# Minibinder variants against a pneumococcal Rib domain protein

The starting design was a helical minibinder of 76 residues, modelled with its second and fourth helices lying against the atypical Rib domain-containing protein of Streptococcus pneumoniae.

Target sequence: MGVKIVSAKPTYPDKILVKNPDNIKDTEKNAIIEKLKEANKNHPAGAPTFAKGEGEHANDIVATYSDGTTYYAPLNDVTKYAR

Starting binder sequence: LSQELIRRFREAVENMDDDGAIKVMIEASQFYANNPVLKRQMGEVFIEVIRDVFAGRNDPANEEYLIEMIRDALIN

Binder helix 2 followed a helical stretch of the target from Thr27 to Glu38, and helix 3 added a salt bridge at the Glu38 end. Helix 4 covered the target loop from Ile16 to Lys19 and also reached target Lys35.

All structures and outcomes here come from computation, and none reflects a measured affinity. Each step made one change to the parent, meaning the best design up to that point.

## 1. Met69Arg

With Met69Arg applied, predicted binding to the target stayed about the same. In binder helix 4, methionine had only grazed target Leu17 and Ala31, and arginine brushed those residues and Ile16. Nearby, binder Asp72 lost its packing against target Ile16 and its hydrogen bond to the Leu17 backbone, at no evident net cost. The parent kept Met69.

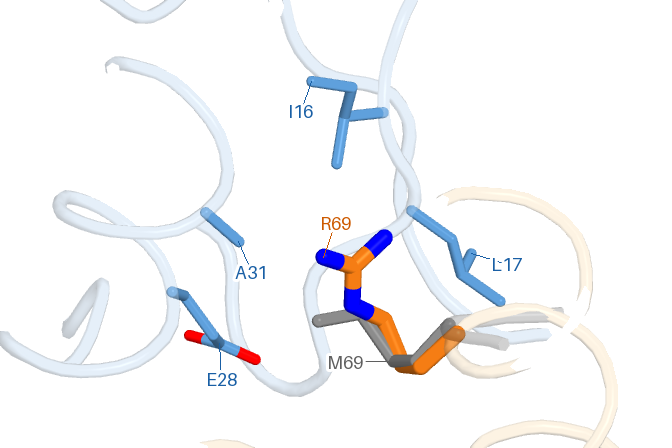
Met69Arg, with the old side chain in gray, the new one in orange, and target Ile16, Leu17, Glu28 and Ala31 in blue. These views use one predicted model apiece and draw its polar contacts as dashes; the text follows the consensus of the predictions, so the two can differ.

## 2. Ile26Leu

Ile26Leu appeared to impair binding in the prediction. Isoleucine in helix 2 had rested against target Asn30, Ala31 and Glu34, whereas the leucine variant could not be placed reliably on the target. The two side chains share size and hydrophobic character but branch differently, which suggests that shape mattered at this spot. Ile26 stayed.

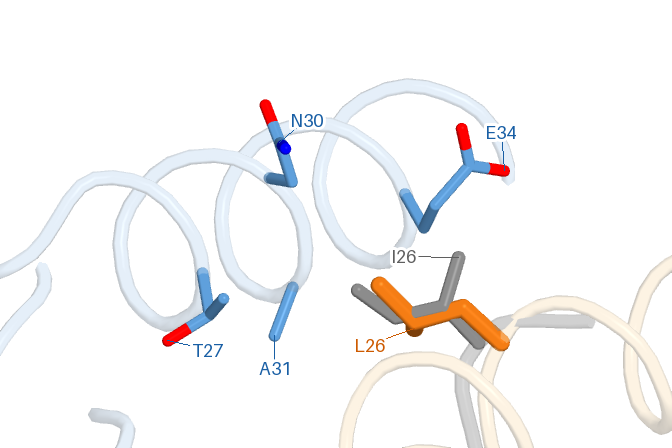
Ile26Leu beside target Thr27, Asn30, Ala31 and Glu34.

## 3. Asp72Ser

Introducing Asp72Ser gave a large improvement in predicted binding. The aspartate in helix 4 had leaned on target Ile16 and hydrogen-bonded to the Leu17 backbone. Serine kept only the bond from its own backbone to target Lys35. Binder Met69 now settled against Ile16, while binder Asn76 lost its backbone hydrogen bond to Lys35.

A small, neutral residue may have suited this hydrophobic part of the loop better than a carboxylate, which is costly to shield from water. The variant became the parent.

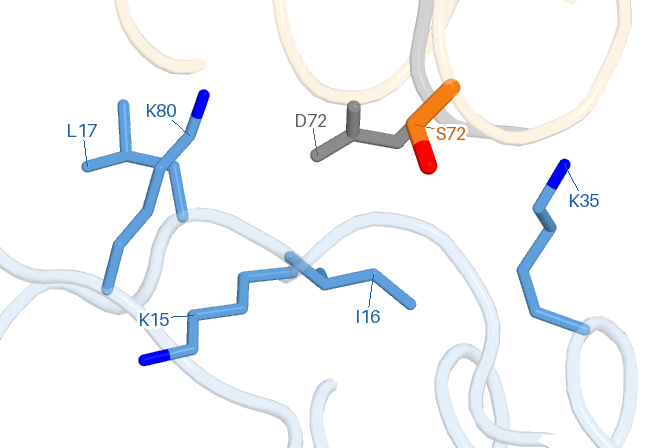
Asp72Ser with target Lys15, Ile16, Leu17, Lys35 and Lys80.

## 4. Ile70Thr

For Ile70Thr, the computed consequence for complex formation was a gain. Neither isoleucine nor the smaller, more polar threonine made a lasting contact with the target from this helix 4 position, so the contacts did not explain the result. Thr70 was carried forward alongside Ser72.

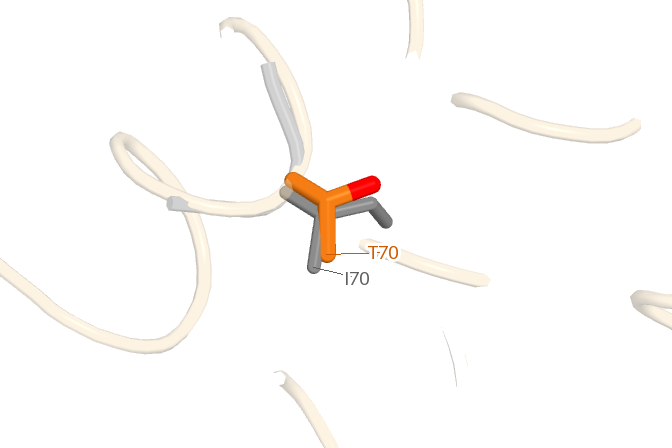
Ile70Thr, with no target residue near enough to be drawn.

## 5. Gln30Asn

With Gln30Asn in place, modelled binding was reduced. Glutamine in helix 2 had both lain against target Glu34 and hydrogen-bonded to it. Asparagine carries the same amide on a chain one carbon shorter, and it scarcely reached Glu34, so the loss was probably a matter of length. New packing between binder Asp19 and target Lys25 did not compensate, and Gln30 was retained.

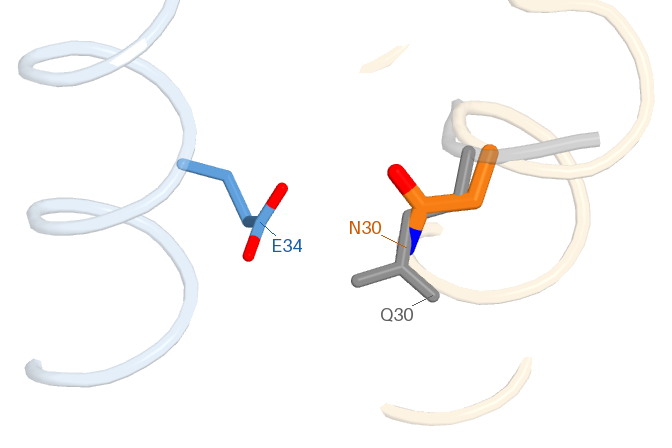
Gln30Asn next to target Glu34.

## 6. Ile26Trp

Ile26Trp appeared to weaken predicted binding. Where isoleucine had covered target Asn30, Ala31 and Glu34, tryptophan lay further along, on Ala31, Glu34 and Lys35. Binder Ile22 lost its packing against target Thr27, and binder Gln30 lost both its packing and its hydrogen bond with Glu34. The bulky ring seemingly disturbed the fit of its neighbours in helix 2, and the parent kept isoleucine.

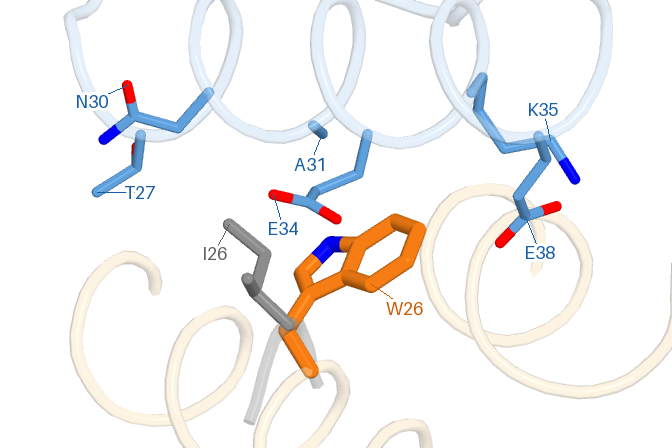
Ile26Trp among target Thr27, Asn30, Ala31, Glu34, Lys35 and Glu38.

## 7. Lys39Ile

Introducing Lys39Ile brought a steep decline in computed binding. The lysine in helix 3 had formed a salt bridge with target Glu38, while the shorter, uncharged isoleucine found no stable partner. Binder Gln30 also stopped packing against target Glu34. This acidic part of the target probably favored a long, positively charged side chain opposite it. The change was dropped.

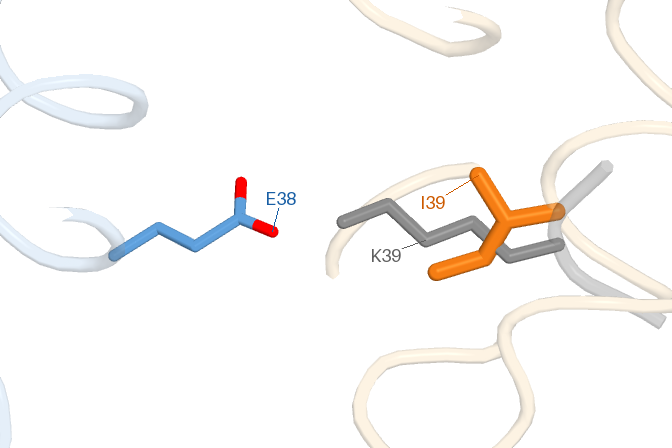
Lys39Ile opposite target Glu38.

## 8. Ala61Tyr

The predicted consequence of Ala61Tyr for complex formation was little or no difference. Alanine in helix 4 had been in marginal contact with target Arg83. Tyrosine extended toward Lys19 and Ala82 as well but only skimmed them, so its extra surface apparently found nothing to settle against. Ala61 remained in the parent.

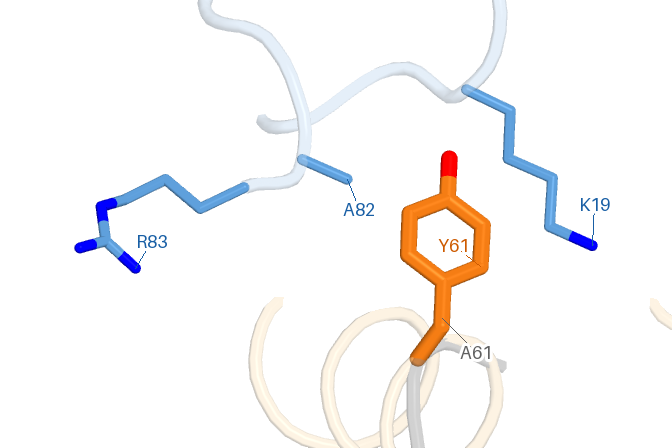
Ala61Tyr near target Lys19, Ala82 and Arg83.

## 9. Tyr65Met

With Tyr65Met applied, binding was predicted to fall sharply. The tyrosine in helix 4 had stretched across target Leu17, Val18 and Lys19 and hydrogen-bonded to Glu28. The methionine variant gave no dependable model of the complex. Methionine has neither a flat ring to lay on the loop nor a hydroxyl to offer the glutamate, and either absence could have contributed. Tyr65 was kept.

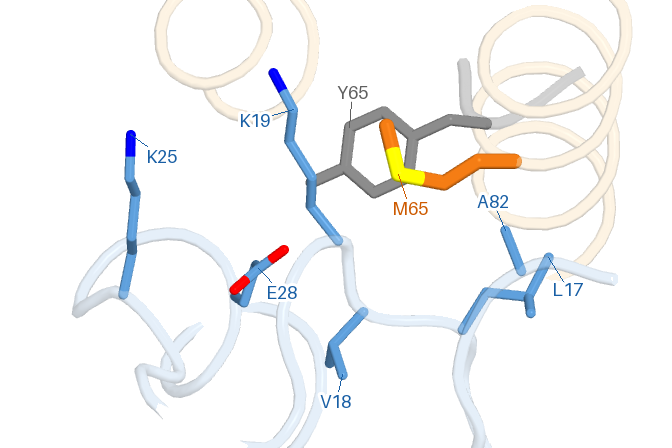
Tyr65Met with target Leu17, Val18, Lys19, Lys25, Glu28 and Ala82.

## 10. Ile22Asn

Ile22Asn appeared to impair modelled binding severely. Isoleucine in helix 2 had sat against target Thr27, and with asparagine the binder's position became uncertain. A polar amide was probably a poor substitute for that nonpolar contact, and asparagine's low preference for helices may have added to the cost. The parent was unchanged.

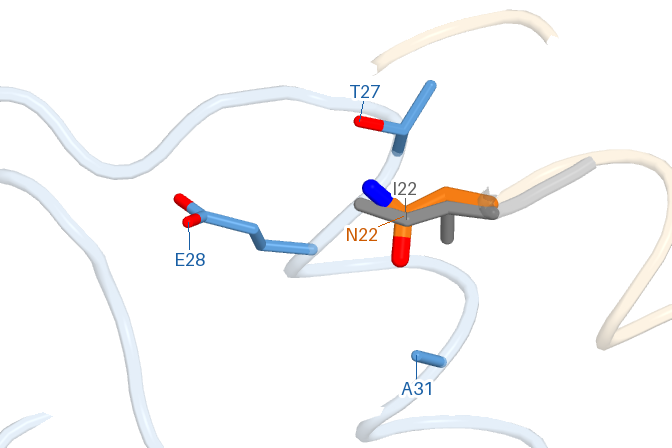
Ile22Asn, with the variant laid onto the parent's pose, beside target Thr27, Glu28 and Ala31.

## 11. Asp18Ile

Introducing Asp18Ile produced a large decline in predicted binding. The aspartate in helix 2 had made a salt bridge with target Lys19, and no trustworthy bound arrangement emerged for the variant. The change both removed a charge and put a side chain that branches close to the backbone into a helix, so this step alone could not identify the cause. Asp18 stayed.

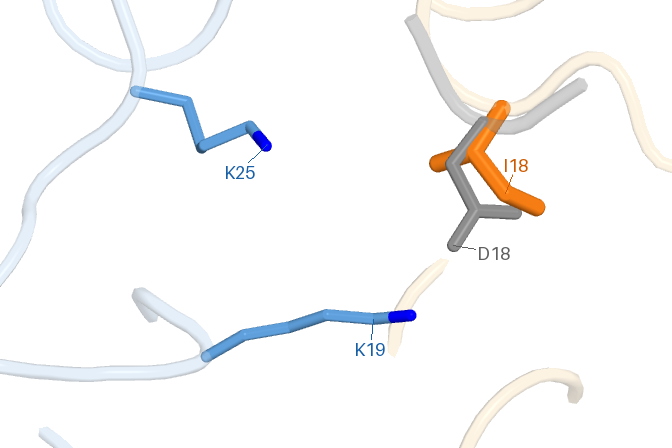
Asp18Ile near target Lys19 and Lys25.

## 12. Glu68Ile

For Glu68Ile, the computed effect on complex formation was a heavy loss. In the parent, this helix 4 glutamate lay against target Leu17, whereas the variant had no well-defined placement. A hydrophobic neighbour was evidently not enough to make isoleucine suitable. Glutamate's reach or charge may have mattered, given that it had paired with target Lys80 in the starting design. Glu68 was retained.

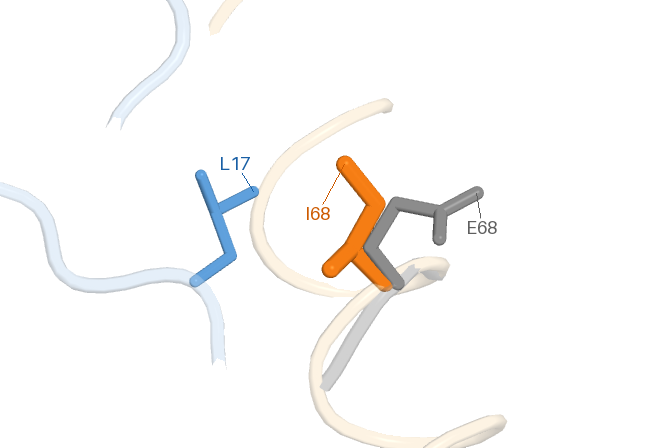
Glu68Ile, with the variant superimposed on the parent's pose, next to target Leu17.

## 13. Ala73Leu

With Ala73Leu applied, predicted binding was enhanced. Alanine in helix 4 had made only glancing contact with target Glu38. Leucine nestled against target Ala31 and Lys35, and the other contacts held. It plausibly filled spare room beside the alanine's methyl group and the hydrocarbon part of the lysine. Leu73 joined Thr70 and Ser72 in the new parent.

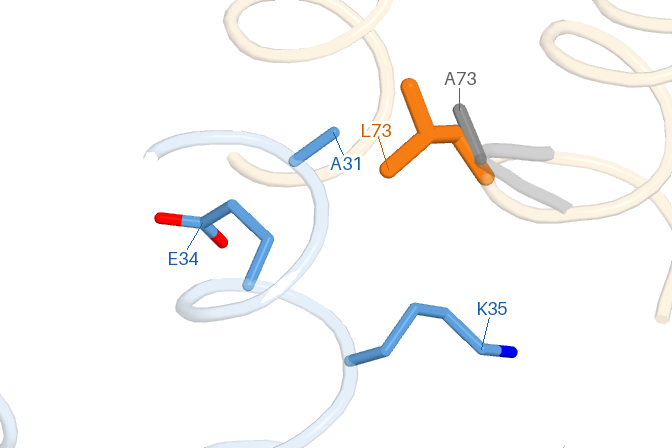
Ala73Leu facing target Ala31, Glu34 and Lys35.

## 14. Asn62Asp

Asn62Asp appeared to have essentially no effect on computed binding. The hydrogen bond from this helix 4 position to target Lys19 became a salt bridge. Lys19 already had an acidic partner in binder Asp18, which may be why another charge added little over a neutral amide. The parent kept Asn62.

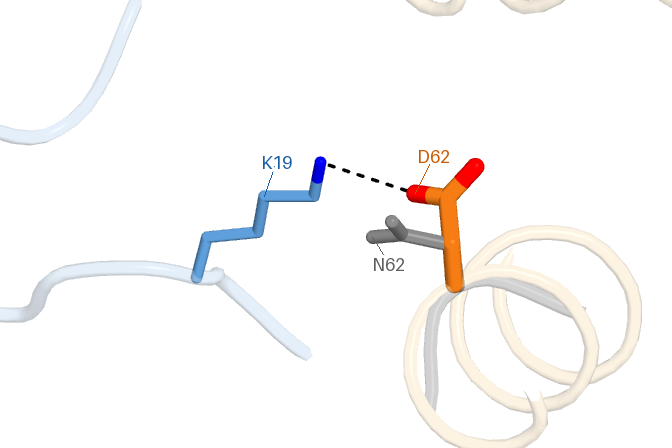
Asn62Asp beside target Lys19.

## 15. Leu38Thr

Introducing Leu38Thr gave no appreciable shift in predicted binding. Although this helix 3 position adjoined binder Lys39, neither leucine nor threonine engaged the target consistently, in keeping with the neutral result. The change was not carried forward.

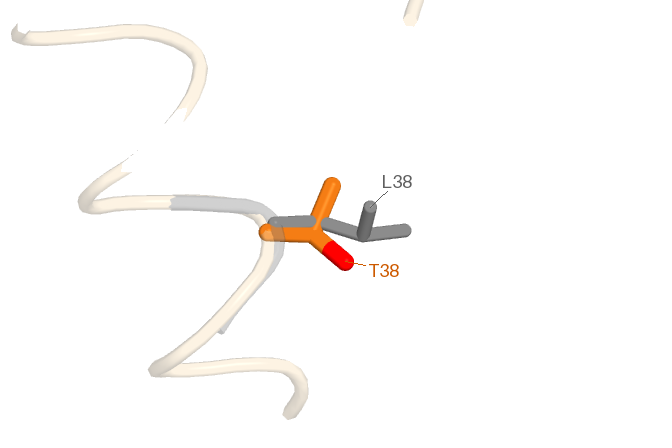
Leu38Thr, with no target residue close enough to show.

## 16. Asp18Leu

For Asp18Leu, the modelled outcome for complex formation was no real difference. Leucine gave up the salt bridge to target Lys19 and touched that residue only lightly, while binder Lys23 gained packing against target Thr27.

The salt bridge thus seemed dispensable here, and its loss alone was an unlikely explanation for the result with isoleucine. Leucine may have fitted helix 2 more easily, although the parents in the two steps also differed at position 73. Asp18 was kept.

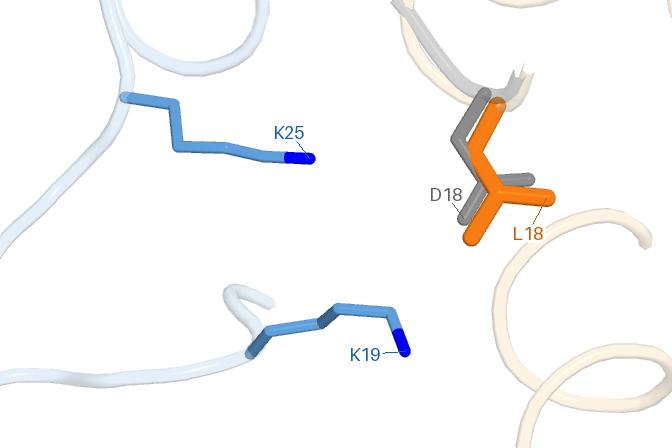
Asp18Leu with target Lys19 and Lys25.

## The best design and what the target favored

The best design of the series carried Ile70Thr, Asp72Ser and Ala73Leu. Its predicted binding was far better than that of the start, and its interface was modelled with confidence.

Final binder sequence: LSQELIRRFREAVENMDDDGAIKVMIEASQFYANNPVLKRQMGEVFIEVIRDVFAGRNDPANEEYLIEMTRSLLIN

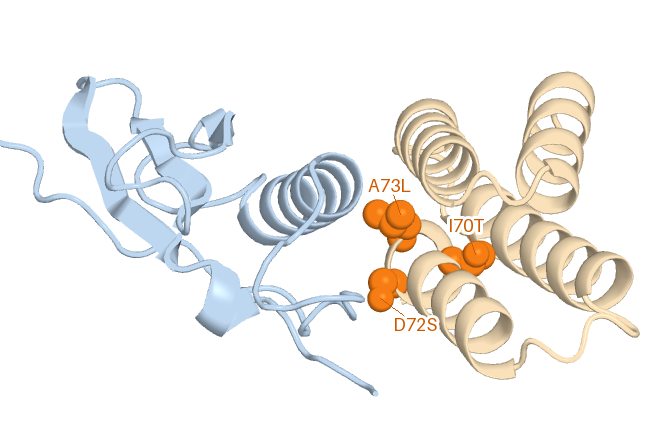
The whole final complex, with the target in pale blue, the binder in pale orange and the side chains that differ from the start as orange spheres.

Along the target's helical stretch, the predictions favored closely fitted aliphatic side chains: binder Ile22 on target Thr27, Ile26 on Asn30, Ala31 and Glu34, and Leu73 on Ala31 and Lys35. They also favored polar partners long enough to reach the acidic residues, namely binder Gln30 for target Glu34 and binder Lys39 for Glu38. Binder Asp19 and Ser29 supplied further polar contacts but were never varied.

Over the target loop, the preferred binder residues were an aromatic hydrogen-bond donor, tyrosine, at 65, glutamate at 68, and a small, neutral serine at 72, with Met69 resting on target Ile16. Charge pairing with target Lys19 seemed more negotiable, since the binder tolerated leucine at 18 or aspartate at 62. Threonine was favored at 70 for reasons the contacts did not reveal.

The predictions argued against reshaping or enlarging binder Ile26, making Ile22 polar, shortening Gln30, exchanging Tyr65 for methionine, or placing isoleucine at 18, 39 or 68.